Nanobody design against a bacterial histidine kinase domain protein

The target was a bacterial signal transduction histidine kinase dimerisation/phosphoacceptor domain-containing protein.

Target sequence: MEVPAMPEDSPETLAHKLARWREARNLILSRFNHDVRAPLTAIVGFAELLGDEELTPEQRVYVQRILEATDKIVAILDEVQKVLHEVEQD

Starting nanobody, numbered sequentially along the chain: QVQLQESGGGLVQAGGSLRLSCAASGRTSSLYAMGWFRQAPGKEREFVAAVRRLSGRTYYADSVKGRFTISRDNAKNTVFLQMNSLKPEDTAVYYCAGATRYGRATSPGDYDYWGKGTQVTVSS

Predicted complex (target, then binder):
Amino acid sequence: MEVPAMPEDSPETLAHKLARWREARNLILSRFNHDVRAPLTAIVGFAELLGDEELTPEQRVYVQRILEATDKIVAILDEVQKVLHEVEQD
Amino acid sequence: QVQLQESGGGLVQAGGSLRLSCAASGRTSSLYAMGWFRQAPGKEREFVAAVRRLSGRTYYADSVKGRFTISRDNAKNTVFLQMNSLKPEDTAVYYCAGATRYGRATSPGDYDYWGKGTQVTVSS
């Protein structure tokens, strides 16, 4: 099976480009997951503290929606992390 | 949807310890909090301890702070209540509860799944 050729690429040069792209992708994903997870933890913590207060029914819905949204974001981050680990093992 | 099963209750002398377990099964990912409540004969059900799924934040009734510890094993969806320095006034049926909504962690009305309860009796 032929690897699609880029202009003027030897097999060794192509391997270096692929390694650099993988390294850059992994670094970007790792920094994104790190830089996003910390503020998400804070959002969850403060929203749960609000949920402990005596809130109106409308305010409780707002807290519920915030926490549902953060749950979805965490699930996406977990899926990205899983995909990253699977790519590394190939 | 969610089933909760308590275990670990029994008879113990004052000053002793017990560890309660609550195994959750079914759609356990829908639970955002799990907690323990207790009810002595002729009394209202009262809050004991709870833990939030997302943050792991724990809550304790004042009467049990420093003596009871709530913890969980997320791999098995099991919540534990370690009860130390037990007193006769801790005698009650202990219920495990689960919440699918983000209400108050200490309010029984905000929990929508309940176990059948396990008896804890502390003799003087």

All structures and binding outcomes here were computed, and none was measured.

Mutant 1. Under Y59N, predicted binding was essentially unaffected. The starting design had no reliable modelled position on the target, and the new Asn59, in the binder's CDR2 loop, found no lasting contact. The starting design was kept.

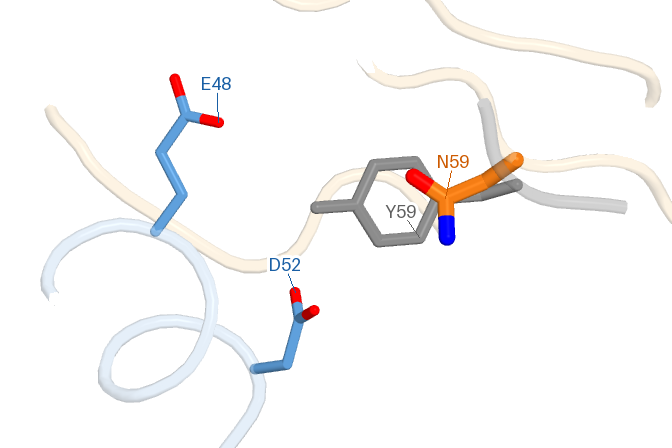
Y59N near target Glu48 and Asp52, with the old side chain gray, the new one orange and target residues blue. These views use one predicted model apiece and draw its polar contacts as dashes; only those that persist from model to model count as bonds in the text.

Mutant 2. Variant R52K behaved as an improved binder in the prediction. Where there had been no dependable pose, Lys52 in CDR2 now lay against the target's Glu48 and formed a salt bridge with its Asp52. Both arginine and lysine are positive, so the slimmer lysine may simply have fitted this acidic stretch of helix better. This became the best design so far.

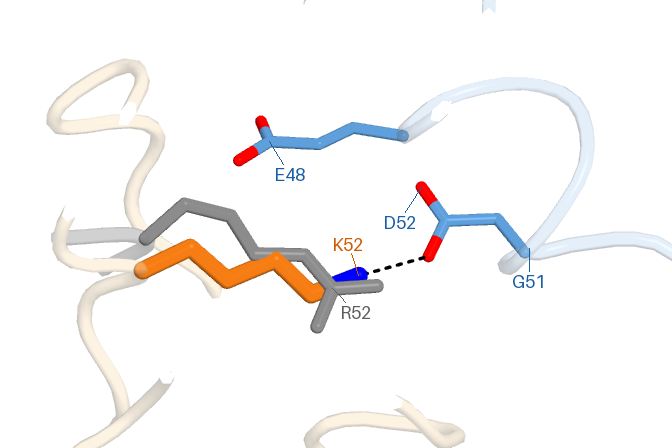
R52K with target Glu48, Gly51 and Asp52.

Mutant 3. Once R53L was introduced, the binder was predicted to be weaker. Arg53 in CDR2 had formed a salt bridge with target Asp71, which neutral leucine cannot do, and the model no longer settled on a pose. At this stage the binder apparently depended on that charge pair. The change was dropped.

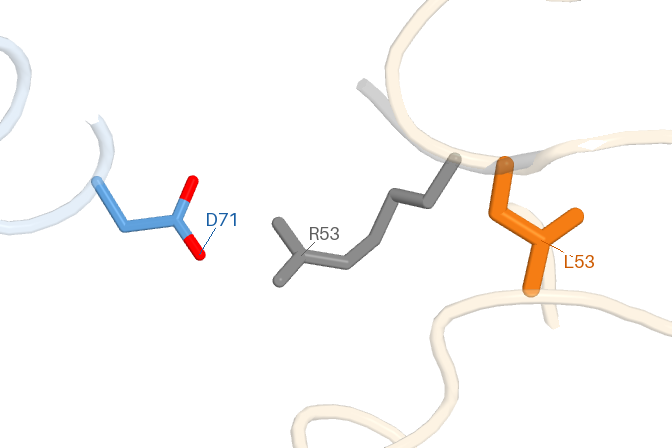
R53L with target Asp71.

Mutant 4. K52M+R53Y made for what was likely a far poorer binder than the best design so far. The pair removed both CDR2 charges that had bridged to target Asp52 and Asp71, and no reliable pose remained. Losing these anchors was the probable cause, though their shares could not be separated. Neither change was kept.

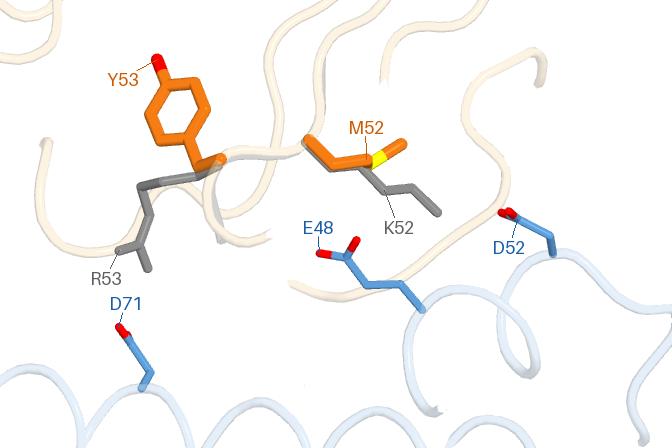
K52M+R53Y laid onto the earlier design's pose, with target Glu48, Asp52 and Asp71.

Mutant 5. Under L54R+Y102S, predicted binding was far better. In CDR2, Leu54 had rested against target Val44, Leu67 and Asp71. Arg54 still lay along the two hydrophobic residues and took over the Asp71 salt bridge from Arg53. In CDR3, Tyr102 had hydrogen-bonded to target Glu48 and packed against Glu48, Gln64 and Leu67. The smaller Ser102 kept the backbone hydrogen bond to Gln64, added one to Arg60 and touched Val63.

The binder's Tyr32, in CDR1, now reached Glu48 and Leu67, perhaps using the space vacated by Tyr102, and Lys52 gained a hydrogen bond to the Glu48 backbone. Neither change could be credited alone, and both were carried forward.

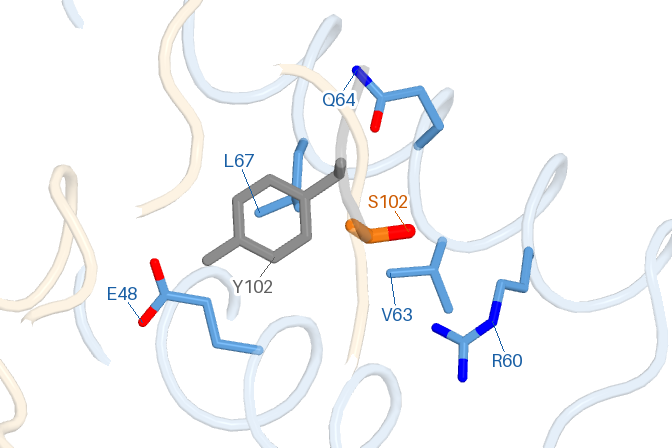
Y102S with target Glu48, Arg60, Val63, Gln64 and Leu67.

Mutant 6. Variant T100S behaved in the model much like the best design so far. Threonine and serine at this CDR3 position both only grazed target Gln64, so the lost methyl group seemed to matter little. Thr100 stayed.

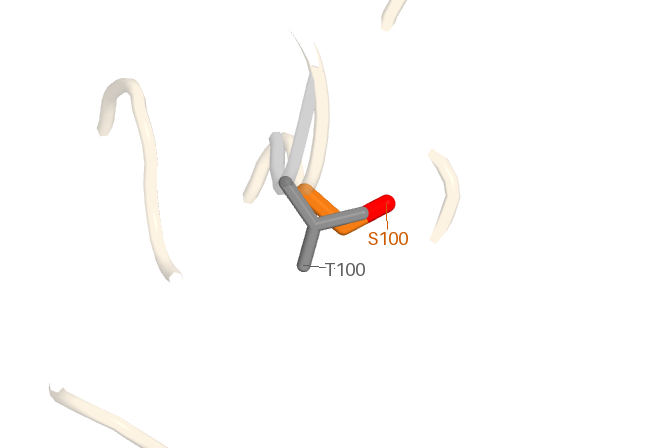
T100S, with no target residue close enough to be drawn.

Mutant 7. Once R104Y was introduced, the binder became weaker in the prediction. Arg104 in CDR3 had packed against target Asp52 while sitting near the like-charged Arg60. Tyrosine removed that repulsion, packed against Asp52 and Glu53, and hydrogen-bonded to the backbone of Glu53 and Glu54. These contacts did not explain the decline, although a positive charge may suit so acidic a patch. Arg104 was retained.

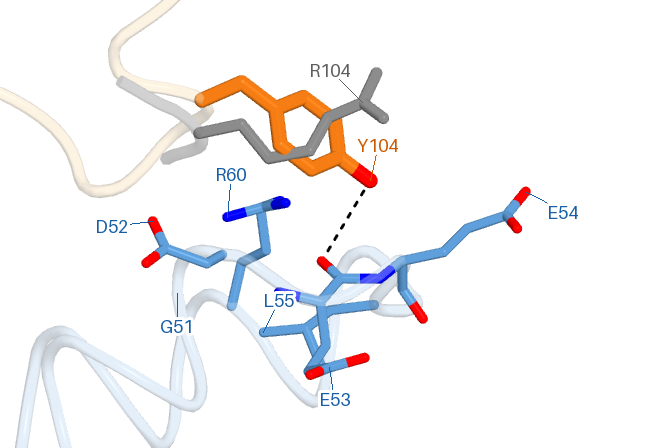
R104Y with target Gly51, Asp52, Glu53, Glu54, Leu55 and Arg60.

Mutant 8. R53L+G109D likely gave a better binder than the best design so far. Unlike in mutant 3, Arg53 no longer had a steady partner, so replacing it cost no salt bridge. Leu53 only brushed target Glu48, and CDR3 position 109 made no lasting contact as glycine or aspartate. Any benefit was probably indirect. The binder's Tyr32 left Glu48, packed against Gln64 and Asp71, and hydrogen-bonded to Asp71, while Arg54 drew away from Val44 and Leu67. Both changes were kept, with their separate effects unknown.

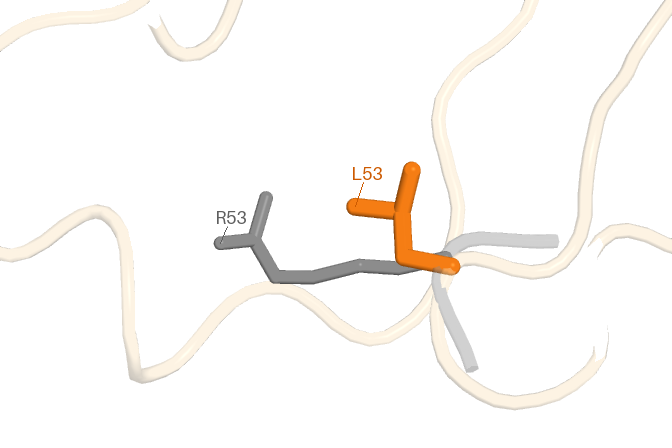
R53L, with no target residue close enough to be drawn.

Mutant 9. Under R54L+S102Y, predicted binding was far worse. Restoring these two starting residues removed the salt bridge from Arg54 to target Asp71 and put a bulky ring back where Ser102 had bonded to Gln64 through its backbone. No dependable pose survived. As in mutant 3, neither position 53 nor 54 offered Asp71 a positive charge, which plausibly contributed. The mutant was discarded.

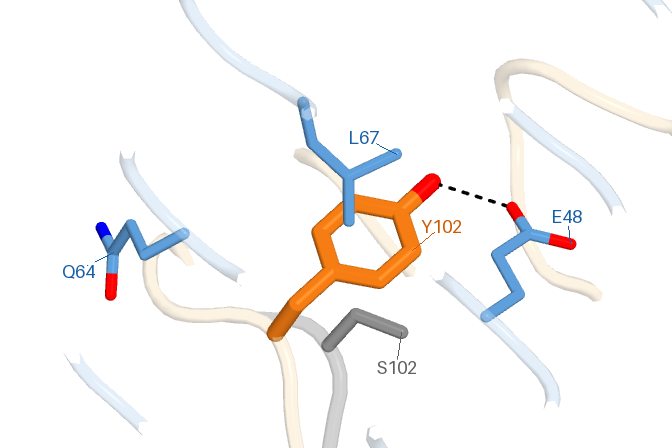
S102Y with target Glu48, Gln64 and Leu67.

Mutant 10. Variant Y32I+K52R behaved as a compromised binder in the model. Tyr32 had spanned target Gln64, Leu67 and Asp71 and hydrogen-bonded to Asp71, whereas Ile32 held no steady contact. Arg52 reproduced the lysine's interactions with Glu48 and Asp52. The binder's Arg54 shifted its packing from Asp71 to Val44 and Leu67, and Arg101 left Gln64. The contacts pointed to the missing tyrosine, but the pair did not isolate it. Neither change was adopted.

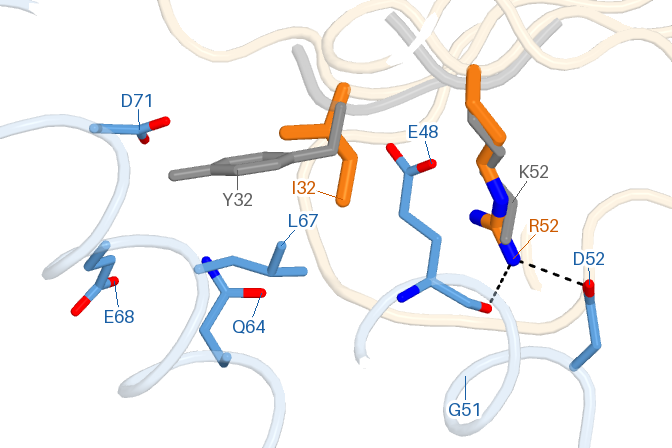
Y32I+K52R with target Glu48, Asp52, Gln64, Leu67 and Asp71.

Mutant 11. Once R54K+D110N was introduced, the binder was expected to be weaker. Lys54 preserved the salt bridge to target Asp71 but lacked arginine's packing against it. In CDR3, Asp110 had just reached target Arg60, and neutral Asn110 lost that touch. The binder's Arg101 also left Gln64, and Ala105 lost its backbone hydrogen bond to Asp52. Either change could have loosened the fit, and both were dropped.

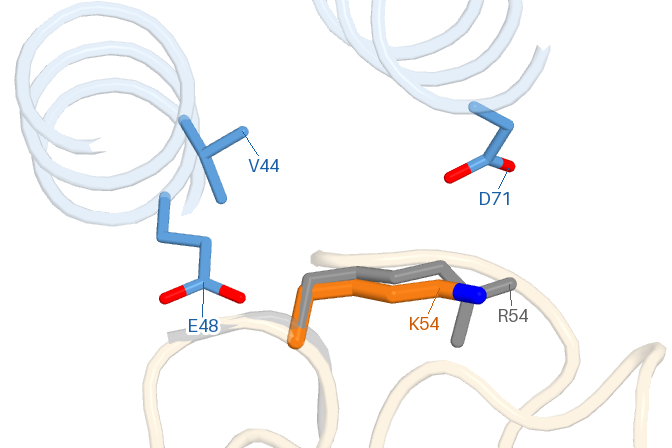
R54K with target Val44, Glu48 and Asp71.

Mutant 12. Y32N likely made a poorer binder than the best design so far. Asn32 hydrogen-bonded to target Gln64 but gave up the tyrosine's broad packing and its bond to Asp71. The binder's Arg54 and Arg101 shifted as in mutant 10, and Arg104 lost its packing on target Glu54. A new hydrogen bond from Ser102 to the Arg60 backbone did not compensate. This single change suggested that position 32 needed the ring's size and reach, and Tyr32 stayed.

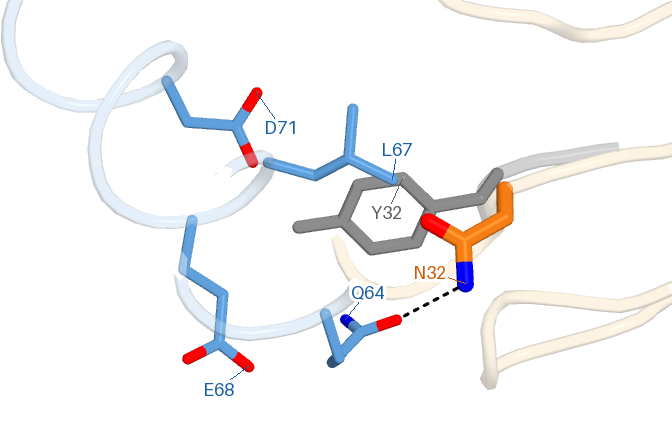
Y32N with target Gln64, Leu67, Glu68 and Asp71.

Mutant 13. Under L53G+G103R, predicted binding was far worse, with no reliable pose. Leu53 had only skimmed target Glu48, and Gly103 in CDR3 had lightly touched Gly51, Asp52 and Arg60. An arginine at 103 may have crowded that spot and repelled Arg60, while glycine at 53 may have made CDR2 too flexible. The two explanations could not be told apart, and the mutant was set aside.

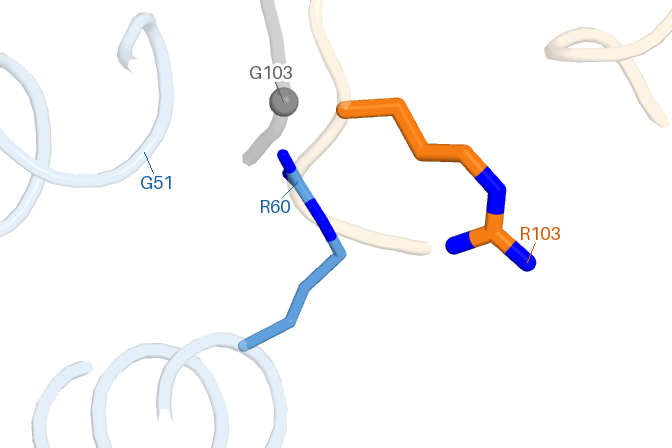
G103R with target Gly51 and Arg60.

Mutant 14. Variant T100N behaved as a roughly equivalent binder in the prediction. Asn100 lost the threonine's faint touch on target Gln64. The binder's Tyr32 and Arg101 also stopped packing on Gln64, and Arg54 traded packing on Asp71 for Val44. Those particular contacts therefore seemed dispensable, a caution against blaming them in other mutants. Thr100 remained.

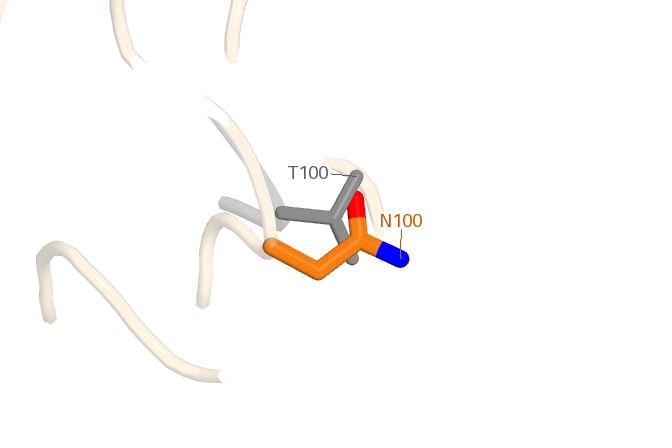
T100N, with no target residue close enough to be drawn.

Mutant 15. Once Y59F+G103S was introduced, the modelled binder became weaker. Tyr59 had packed against target Asp52 and hydrogen-bonded to it, but phenylalanine, lacking the hydroxyl, hardly reached it. Ser103 made the same light contacts as glycine. The binder's Lys52 and Arg104 lost their hydrogen bonds to the backbone of target Glu48 and Gly51, respectively, and Arg104 stopped packing on Glu54. New salt bridges from Arg57 in CDR2 to Glu48 and Asp52 did not offset this. The hydroxyl was a likely factor, though the serine could not be cleared. Neither change was kept.

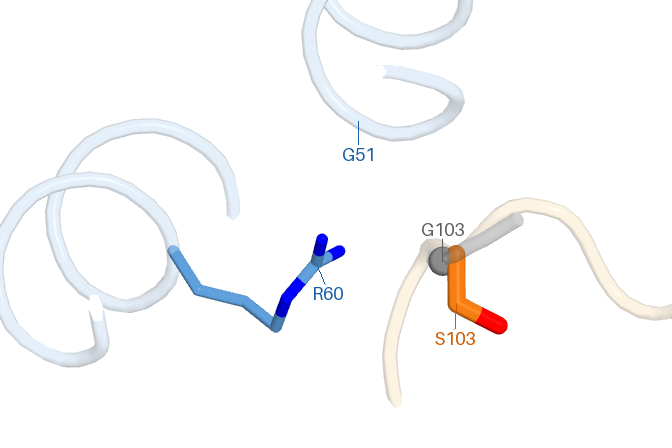
G103S with target Gly51 and Arg60.

Mutant 16. Y32I+R54L likely produced a far poorer binder than the best design so far. Ile32 only grazed target Leu67, and Leu54 packed against Val44, so both the hydrogen bond and the salt bridge to Asp71 were gone. The binder's Lys52 also lost its bond to the Glu48 backbone. Hydrophobic contact apparently could not replace polar partners for Asp71, and the mutant was rejected.

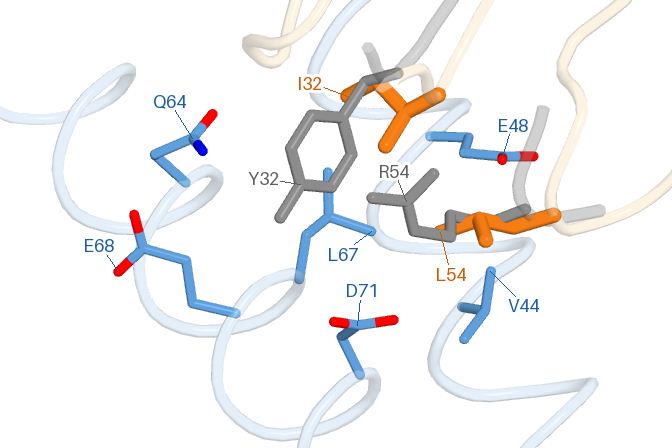
Y32I+R54L with target Val44, Gln64, Leu67 and Asp71.

Mutant 17. Under Y59I, predicted binding was worse. Ile59 made no lasting contact where tyrosine had gripped target Asp52. The binder's Arg57 left Leu49 and bridged to Asp52, while Lys52 and Arg104 lost the same backbone hydrogen bonds as in mutant 15. Tyr59 thus seemed to steady its neighbours as well, a role not seen in mutant 1, before a reliable pose existed. Tyr59 was retained.

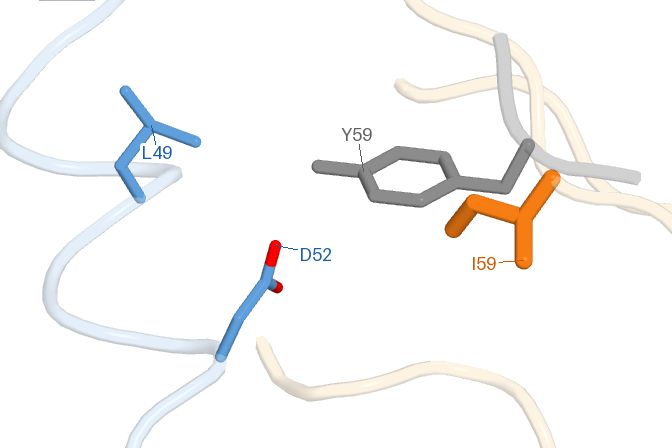
Y59I with target Leu49 and Asp52.

The best design overall was mutant 8, carrying R52K+R53L+L54R+Y102S+G109D. It had a confidently modelled interface and was predicted to bind far better than the starting nanobody.

Final sequence: QVQLQESGGGLVQAGGSLRLSCAASGRTSSLYAMGWFRQAPGKEREFVAAVKLRSGRTYYADSVKGRFTISRDNAKNTVFLQMNSLKPEDTAVYYCAGATRSGRATSPDDYDYWGKGTQVTVSS

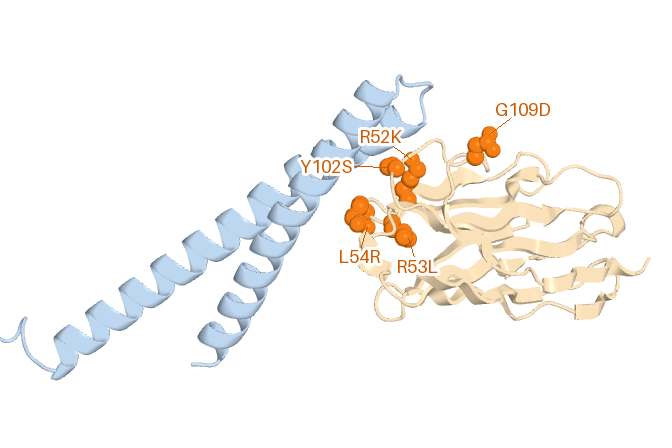
The final complex, with the target pale blue, the binder pale orange and side chains that differ from the start as orange spheres.

The predictions favored a binder that met this target's acidic helical surface with positive charges and tyrosine hydroxyls. Target Asp71 was best served by the binder's Arg54 and by Tyr32, whose ring also covered Gln64 and Leu67. Target Glu48 and Asp52 were held by Lys52, with Ser55 hydrogen-bonding to Glu48, Tyr59 to Asp52, and Arg57 resting on nearby Leu49. In CDR3, the favored arrangement had a small serine at 102, glycine at 103 and arginine at 104, which formed a salt bridge to target Glu54. The backbone of Ser102, Arg104 and Ala105 bonded to target Gln64, Gly51 and Asp52, respectively.

Position 100 tolerated each small polar residue tried, and leucine at 53 was acceptable in a design where Arg54 already paired with Asp71. The predictions argued against replacing Tyr32, Tyr59 or Arg104. They were least favorable for paired changes that stripped the positive charges facing Asp52 or Asp71, or that put arginine at 103 together with glycine at 53.